# Designing a nanobody against a DUF433 protein

A phenylalanine in a loop is the landmark of this site on a DUF433 domain-containing protein from unclassified Cyanobacteriota. Nearby lie more loop residues, both hydrophobic and charged, and part of a helix. The binder is a nanobody, with residues numbered sequentially along each chain rather than by antibody convention. All structures and outcomes here are computed, not measured.

Target: MQPFTRITCDSEFMAGKPCIRHLPITVETIISMMASHYSTAEIRQTYPELEEADFKEVIAYAKWRIQETNPIDIGNKKVEKICESAT

Starting nanobody: EVQLVESGGGVVQPGGSLRLSCVASRITDSLDYMAWYRQTPGNQRDWLATIYYDGRPTYADSVKGRFTVSRDNAKNTVYLQMNSLRPEDTALYYCRDYEENYWGQGTLVTVSS

Here is the predicted structure of the unmutated complex.
């Protein structure tokens, strides 16, 4: 129930930062725009590549990351698989 | 500053092919991620393809198998090879540099019988 199929981590891409579907658009960038009160429609004007499902996964990913204090012991395996090679 | 110039547009028959070019002036060395988009009148731009500095591509589903993006880093040029063109591919085509968020002027492709 927790796999993030739209979040990509590749150590050879964008310095291993979580990205949207191997696009050079980081989760961090999208979260920062949302925190600055951009709507999803406004974000899509800058990044037409993005789909509605991408925004849903970005929010879910960010929420999951906030809840995690020890990735090995909490939330189990799926998160480490997605971005294990990053950083 | 980076300046992007698209070229290669024109009029072709359905089923035809065109190759678009996007030439960047070499103001910096950081053209790591480039993309192609298109726009029809009254609509927002549609993403078509993204290419990394090392030549790895990603495509929108609507153009997979028909369009191929490539690059020649020695010429600061990105290409979009368009095959099996259809009337719905008629649009103004743009390239973009992700890091600087610069857009070119666009090159017009018209597919008509």
């Amino acid at each position: 129930m927790q796999p993030f199929t739209r979040i990509t981590c590749d150590s050879e891409f964008m310095a291993g930062k979580p990205c949207i579907r191997h696009l050079p658009i980081t989760v961090e960038t999208i979260i920062s725009m949302m925190a600055s009160h951009y709507s999803t429609a406004e974000i899509r004007q800058t990044y037409p590549e993005l789909e509605e499902a991408d925004f849903k996964e970005v929010i879910a990913y960010a929420k999951w990351r906030i809840q995690e204090t020890n990735p090995i012991d909490i939330g189990n395996k799926k998160v480490e698989k997605i971005c294990e090679s990053a950083t | 500053e980076v300046q992007l110039v698209e070229s290669g547009g024109g009029v072709v028959q359905p089923g035809g092919s065109l190759r678009l070019s996007c030439v960047a002036s070499r103001i910096t060395d950081s053209l790591d991620y480039m993309a192609w988009y298109r726009q029809t009148p009254g609509n927002q731009r549609d993403w078509l393809a993204t290419i990394y500095y090392d030549g790895r591509p990603t495509y929108a589903d609507s153009v997979k198998g028909r369009f191929t993006v490539s690059r020649d880093n020695a010429k600061n040029t990105v290409y979009l090879q368009m095959n099996s063109l259809r009337p719905e591919d008629t649009a103004l085509y743009y390239c973009r540099d992700y890091e600087e968020n610069y857009w070119g002027q666009g090159t017009l492709v018209t597919v008509s019988s």

Mutations always refer to the binder. Each trial modifies, and is compared with, the working design, the best so far.

## Trial 1

Binder Tyr33 rests on target Phe13, Met14 and Pro24. Binder Tyr52 touches Phe13 and hydrogen-bonds to the target's His22 backbone, while binder Arg96 touches target Tyr47 and bonds to the Thr46 backbone. What does Y33L/Y52F/R96N do?

Prediction: The variant ranks far lower, with no reliable pose. Both hydrogen bonds may be lost, but no single mutation can be blamed.

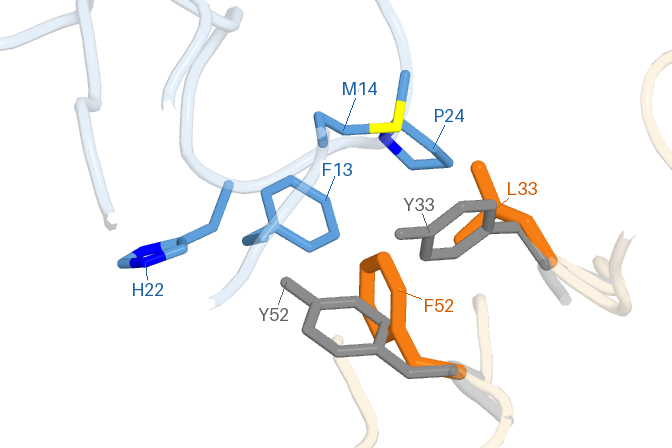
Y33L/Y52F overlaid on the earlier pose near Phe13, Met14, His22 and Pro24, with old side chains gray, new ones orange and target residues blue. The close-ups each come from a single predicted structure, whose polar contacts are dashed; the text counts only contacts that most of the models share.

## Trial 2

Y33F/Y52F/E99N strips the hydroxyls from those two tyrosines and changes Glu99, which has no steady target contact. How does it fare?

Prediction: It underperforms in silico, and its placement is uncertain. Phenylalanine cannot make Tyr52's hydrogen bond, one possible contributor.

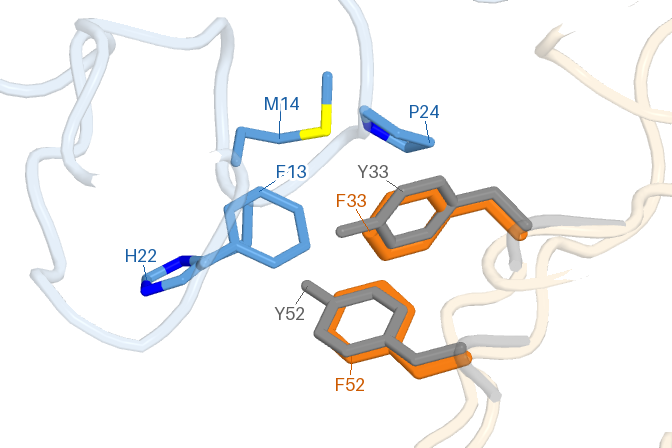
Y33F/Y52F beside Phe13, Met14, His22 and Pro24.

## Trial 3

Arg56 in the binder's CDR2 forms a salt bridge with target Asp10. What follows from R56S?

Prediction: The mutation is predicted to be strongly deleterious, leaving no dependable pose. Short, uncharged serine cannot form the bridge, which this design probably relies on.

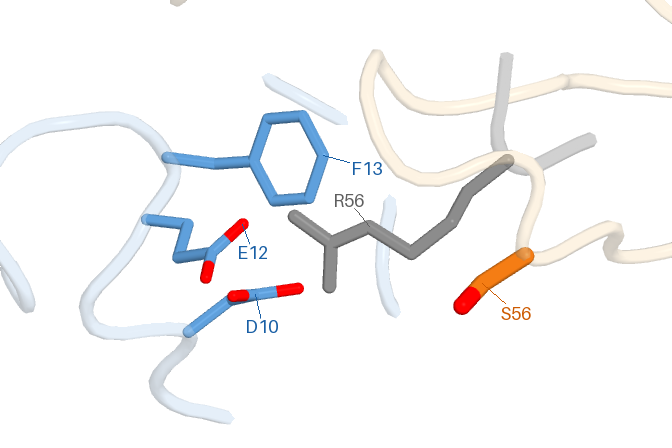
R56S near Asp10, Glu12 and Phe13.

## Trial 4

How does R56Y compare, with a ring replacing the arginine that pairs with target Asp10?

Prediction: It ranks lower and is not confidently docked. Bulk apparently cannot substitute for charge.

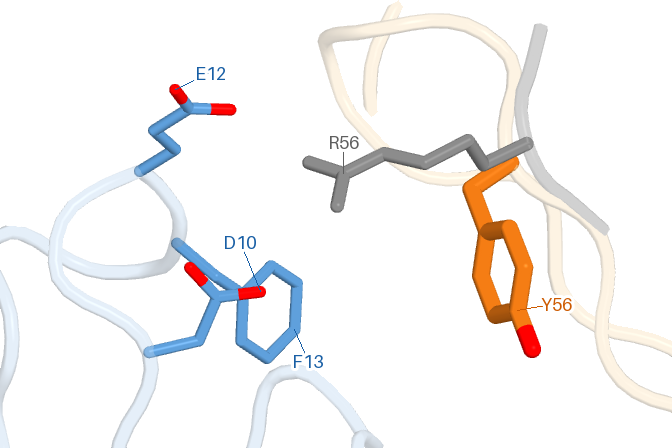
R56Y overlaid on the earlier pose near Asp10, Glu12 and Phe13.

## Trial 5

Binder Thr50 lies against target Pro24. What happens when T50E/Y52K/R56K changes it along with Tyr52 and Arg56, the partners of target Phe13, His22 and Asp10?

Prediction: The variant underperforms badly in silico, without a trustworthy pose. Charges against hydrophobic surface could be costly, though the three effects are inseparable.

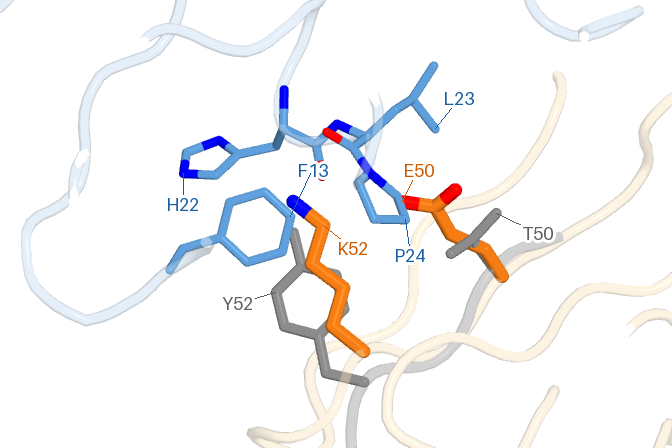
T50E/Y52K overlaid on the earlier pose near Phe13, His22, Leu23 and Pro24.

## Trial 6

Tyr98 in the binder's CDR3 contacts target Pro24, Ile25 and Glu49, hydrogen-bonding to the glutamate. What is the effect of Y98F?

Prediction: Binding is predicted to be much weaker, and the pose is unresolved. Only the hydroxyl is removed, so its bond to Glu49 probably matters.

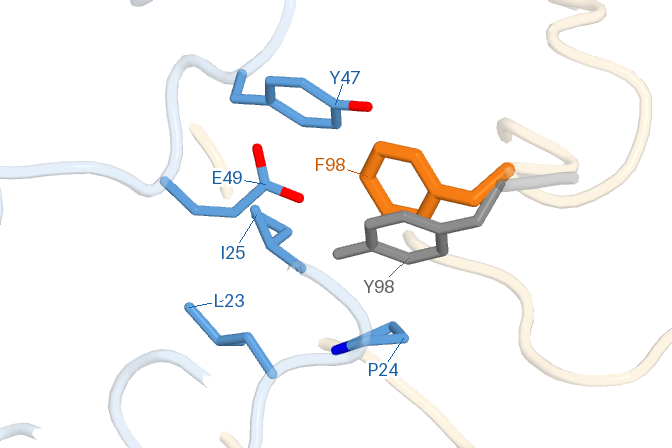
Y98F overlaid on the earlier pose near Pro24, Ile25 and Glu49.

## Trial 7

Y52T puts a small polar residue in place of the ring that meets target Phe13 and the His22 backbone. How does it rank?

Prediction: It ranks higher and becomes the working design. Thr52 still touches Phe13 but loses the hydrogen bond, so the contacts do not explain the gain.

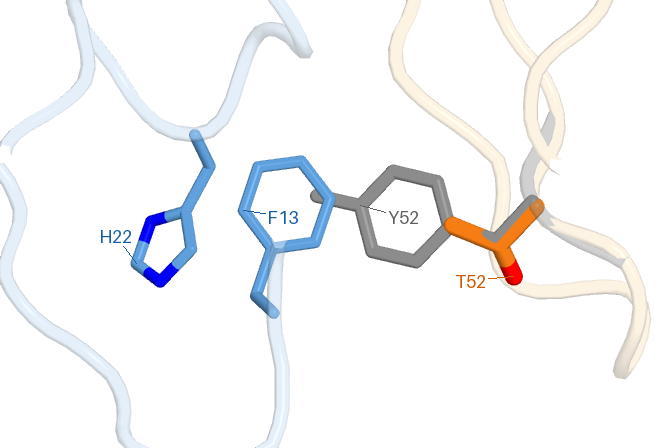
Y52T beside Phe13 and His22.

## Trial 8

Binder Thr50 meets target Pro24, Arg96 meets Thr46 and Tyr47, and Tyr98 meets Pro24, Ile25 and Glu49. What does T50Y/R96S/Y98I bring?

Prediction: The combination is predicted to be severely deleterious, with no clear docking. Crowding at position 50 and lost CDR3 hydrogen bonds are both plausible causes.

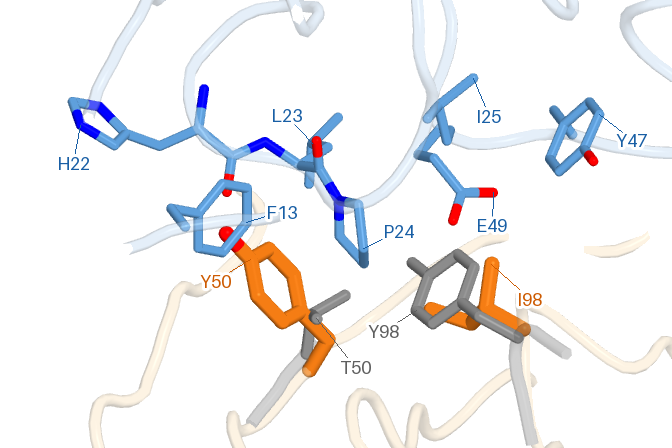
T50Y/Y98I overlaid on the earlier pose near Leu23, Pro24, Ile25 and Glu49.

## Trial 9

What if R96H alone replaces the arginine that touches target Tyr47 and bonds to the Thr46 backbone?

Prediction: The variant underperforms in silico and has no assured pose. Histidine may be too short to reach that backbone.

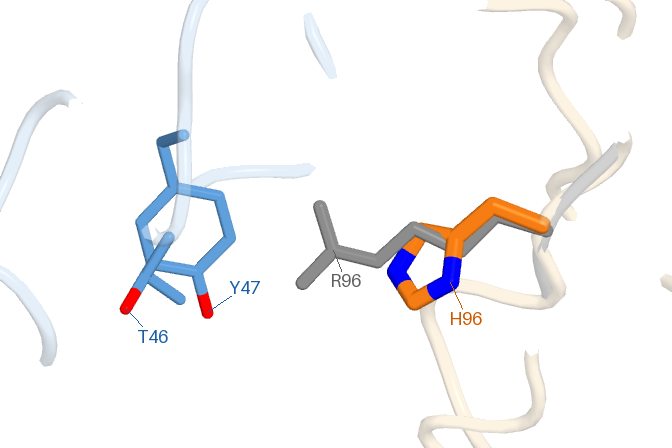
R96H overlaid on the earlier pose near Thr46 and Tyr47.

## Trial 10

With Thr52 in place, binder Arg56 only grazes target Asp10 and Phe13. What does R56S do now?

Prediction: It is predicted to be neutral, and the working design keeps Arg56. Ser56 makes no steady contact. Unlike in trial 3, there is no salt bridge to lose, which likely explains the difference.

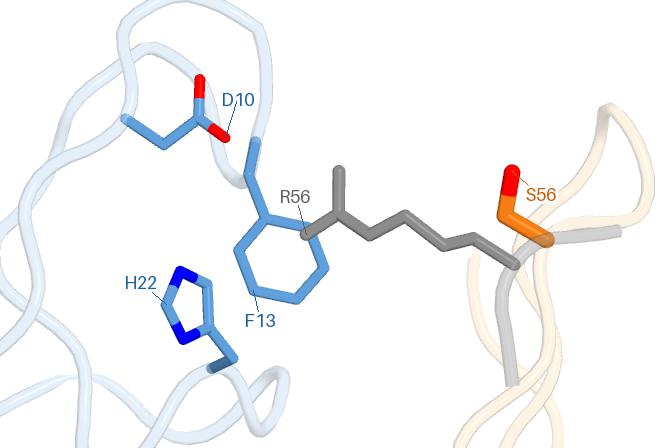
R56S near Asp10, Phe13 and His22.

## Trial 11

Binder Tyr33 covers target Phe13, Met14 and Pro24, and here also bonds to the Met14 backbone. Binder Tyr53 has no steady contact, and Thr58 just brushes target His22. How does Y33F/Y53P/T58V perform?

Prediction: It outperforms the working design in silico, and all three mutations carry forward. Phe33 keeps the packing without the hydrogen bond, Pro53 has no steady partner, and Val58 and Thr50 now meet target Leu23. Binder Gln44 gains a hydrogen bond to target Arg44, while Thr52 leaves Phe13. Better coverage of Leu23 may help, but no mutation is isolated.

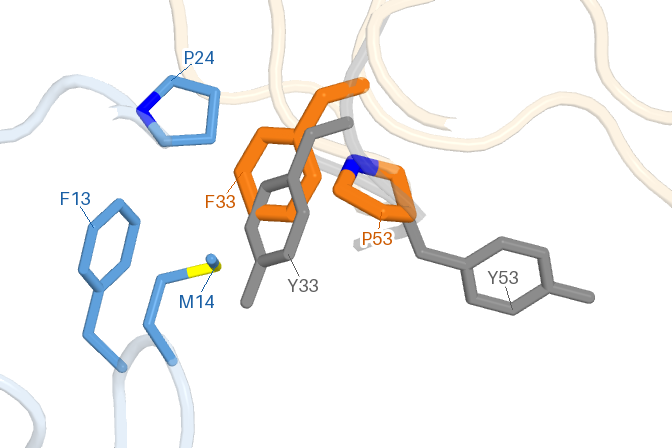
Y33F/Y53P near Phe13, Met14 and Pro24.

## Trial 12

Binder Thr52 now lacks any steady target contact. What comes of T52Y, a return to the starting residue?

Prediction: The variant is predicted to bind much more tightly and becomes the working design. Tyr52 sits against target Phe13 and His22 and bonds to the His22 backbone. Pro53 reaches Phe13, and the Arg56 bridge to Asp10 returns, although binder Gln44 and Trp103 release target Arg44 and Pro48. Given trial 7, tyrosine's value seems to depend on its neighbors, perhaps because Pro53 reshapes the loop.

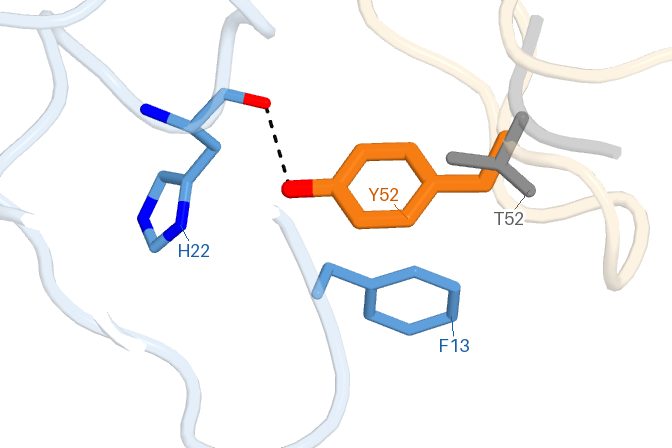
T52Y beside Phe13 and His22.

## Trial 13

Binder Thr50 contacts target Leu23 and Pro24, Arg96 bonds to the Thr46 backbone, and Tyr98 touches Pro24 and bonds to Glu49. Where does T50L/R96Y/Y98L rank?

Prediction: It ranks far lower, with no credible pose. Added hydrophobicity probably cannot replace the CDR3 hydrogen bonds, though Leu50 may also contribute.

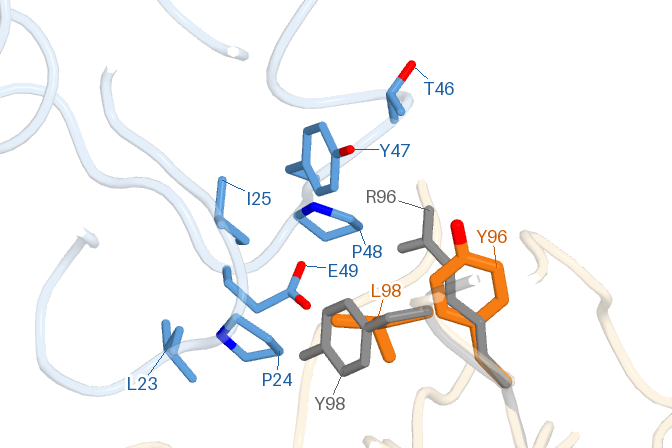
R96Y/Y98L overlaid on the earlier pose near Pro24, Thr46, Tyr47 and Glu49.

## Trial 14

R56K keeps a positive charge at the position that bridges to target Asp10. What results?

Prediction: Binding is predicted to weaken. Lys56 finds no steady partner, and binder Phe33, Tyr52 and Pro53 lose packing against target Met14, His22 and Phe13, respectively. The bridge may need arginine's reach and forked tip.

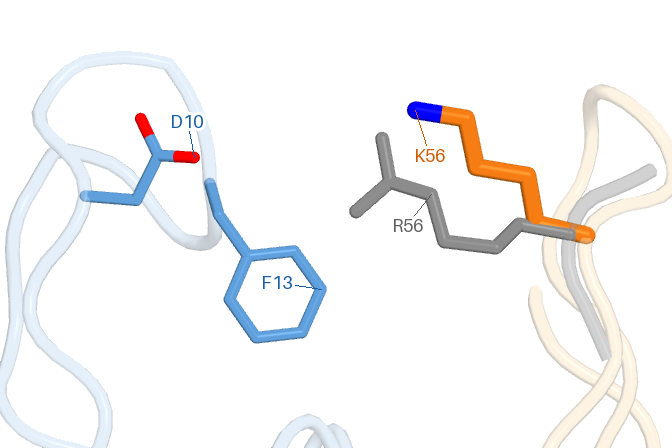
R56K near Asp10 and Phe13.

## Trial 15

What does Y52D do in place of the tyrosine that lies against target Phe13 and bonds to the His22 backbone?

Prediction: It is predicted to be highly deleterious. Asp52 has no steady contact, and binder Phe33, Thr50 and Pro53 slip off target Met14, Pro24 and Phe13, respectively. A short acid likely suits neither the aromatic surface nor the nearby target Asp10.

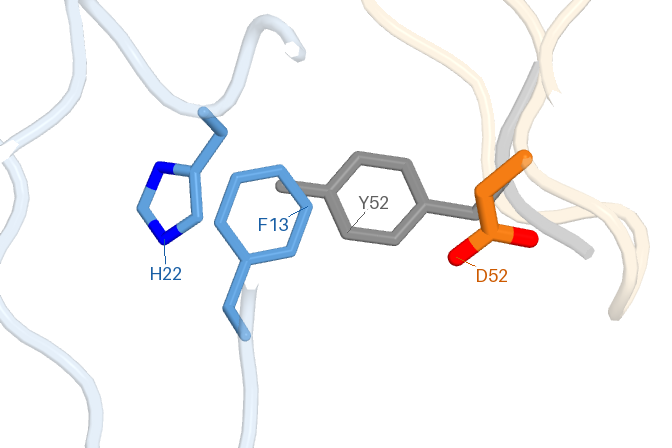
Y52D near Phe13 and His22.

## Trial 16

And Y52K, a long, basic replacement for the same partner of target Phe13 and His22?

Prediction: It underperforms in silico. Lys52 only skims target Asp10, Phe13 and His22, while Phe33 loses Met14 and Thr50 loses Pro24. A flexible chain probably supports this loop less well than the ring does.

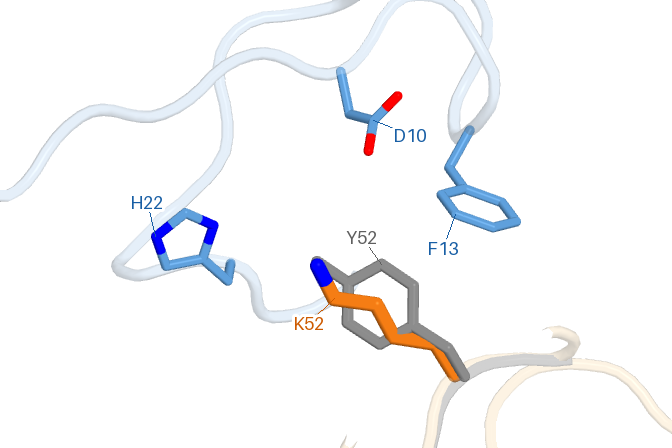
Y52K near Asp10, Phe13 and His22.

## Trial 17

Binder Phe33 covers target Phe13, Met14 and Pro24, Asp54 touches Phe13, and Tyr98 meets Pro24 and Glu49. What is expected of F33W/D54N/Y98S?

Prediction: The variant ranks much lower, and its pose is in doubt. Losing Tyr98 is a likely factor, but the other mutations cannot be cleared.

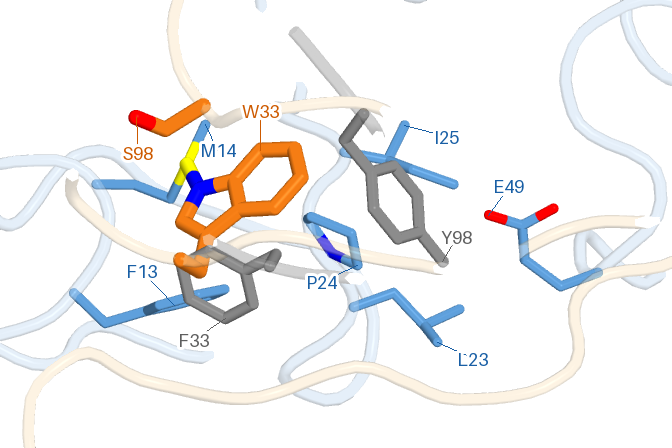
F33W/Y98S near Phe13, Met14, Pro24 and Glu49.

## Trial 18

Y98N puts an amide where tyrosine touches target Pro24 and hydrogen-bonds to Glu49. How does it compare?

Prediction: It is predicted to bind more weakly. Asn98 keeps Pro24 but loses Glu49, presumably for lack of reach.

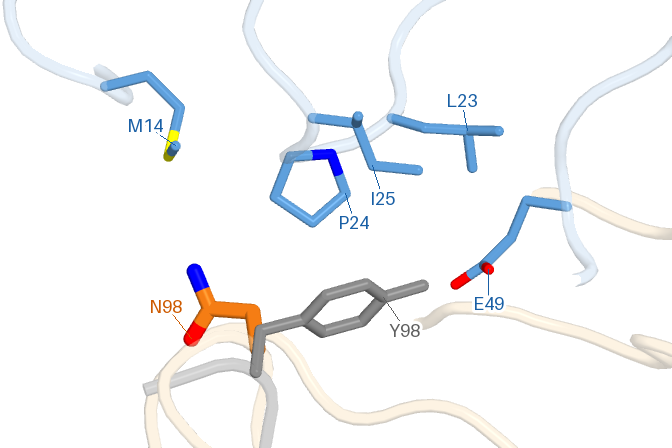
Y98N near Pro24, Ile25 and Glu49.

## What this target wants

The best design comes from trial 12 and differs from the start by Y33F/Y53P/T58V. It ranks far higher, with a confidently predicted interface.

Final nanobody: EVQLVESGGGVVQPGGSLRLSCVASRITDSLDFMAWYRQTPGNQRDWLATIYPDGRPVYADSVKGRFTVSRDNAKNTVYLQMNSLRPEDTALYYCRDYEENYWGQGTLVTVSS

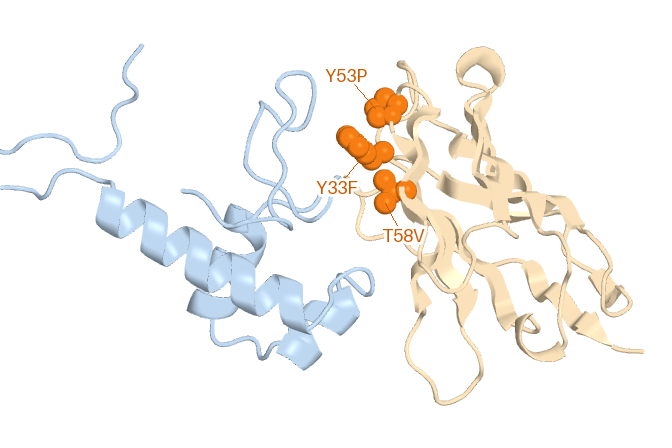
The final complex, target pale blue and binder pale orange, with side chains that differ from the start as orange spheres.

The predictions favor covering target Phe13, Met14, Leu23 and Pro24 with an aromatic ring at binder position 33 and compact residues at 50, 53 and 58, although these positions change only in combinations. The binder's framework Tyr37 and Trp47, never mutated, lie against target Pro48 and Glu49.

Around this packing, they favor long side chains with polar tips: binder Tyr98 for target Glu49, Arg96 for the Thr46 backbone and, in the final setting, Tyr52 for the His22 backbone and Arg56 for Asp10. They argue against charge at 52, shortening 96 or 98, and even the conservative Y98F and R56K. Preferences at 52 and 56 shift with the surrounding residues, so CDR2 is best judged as a unit.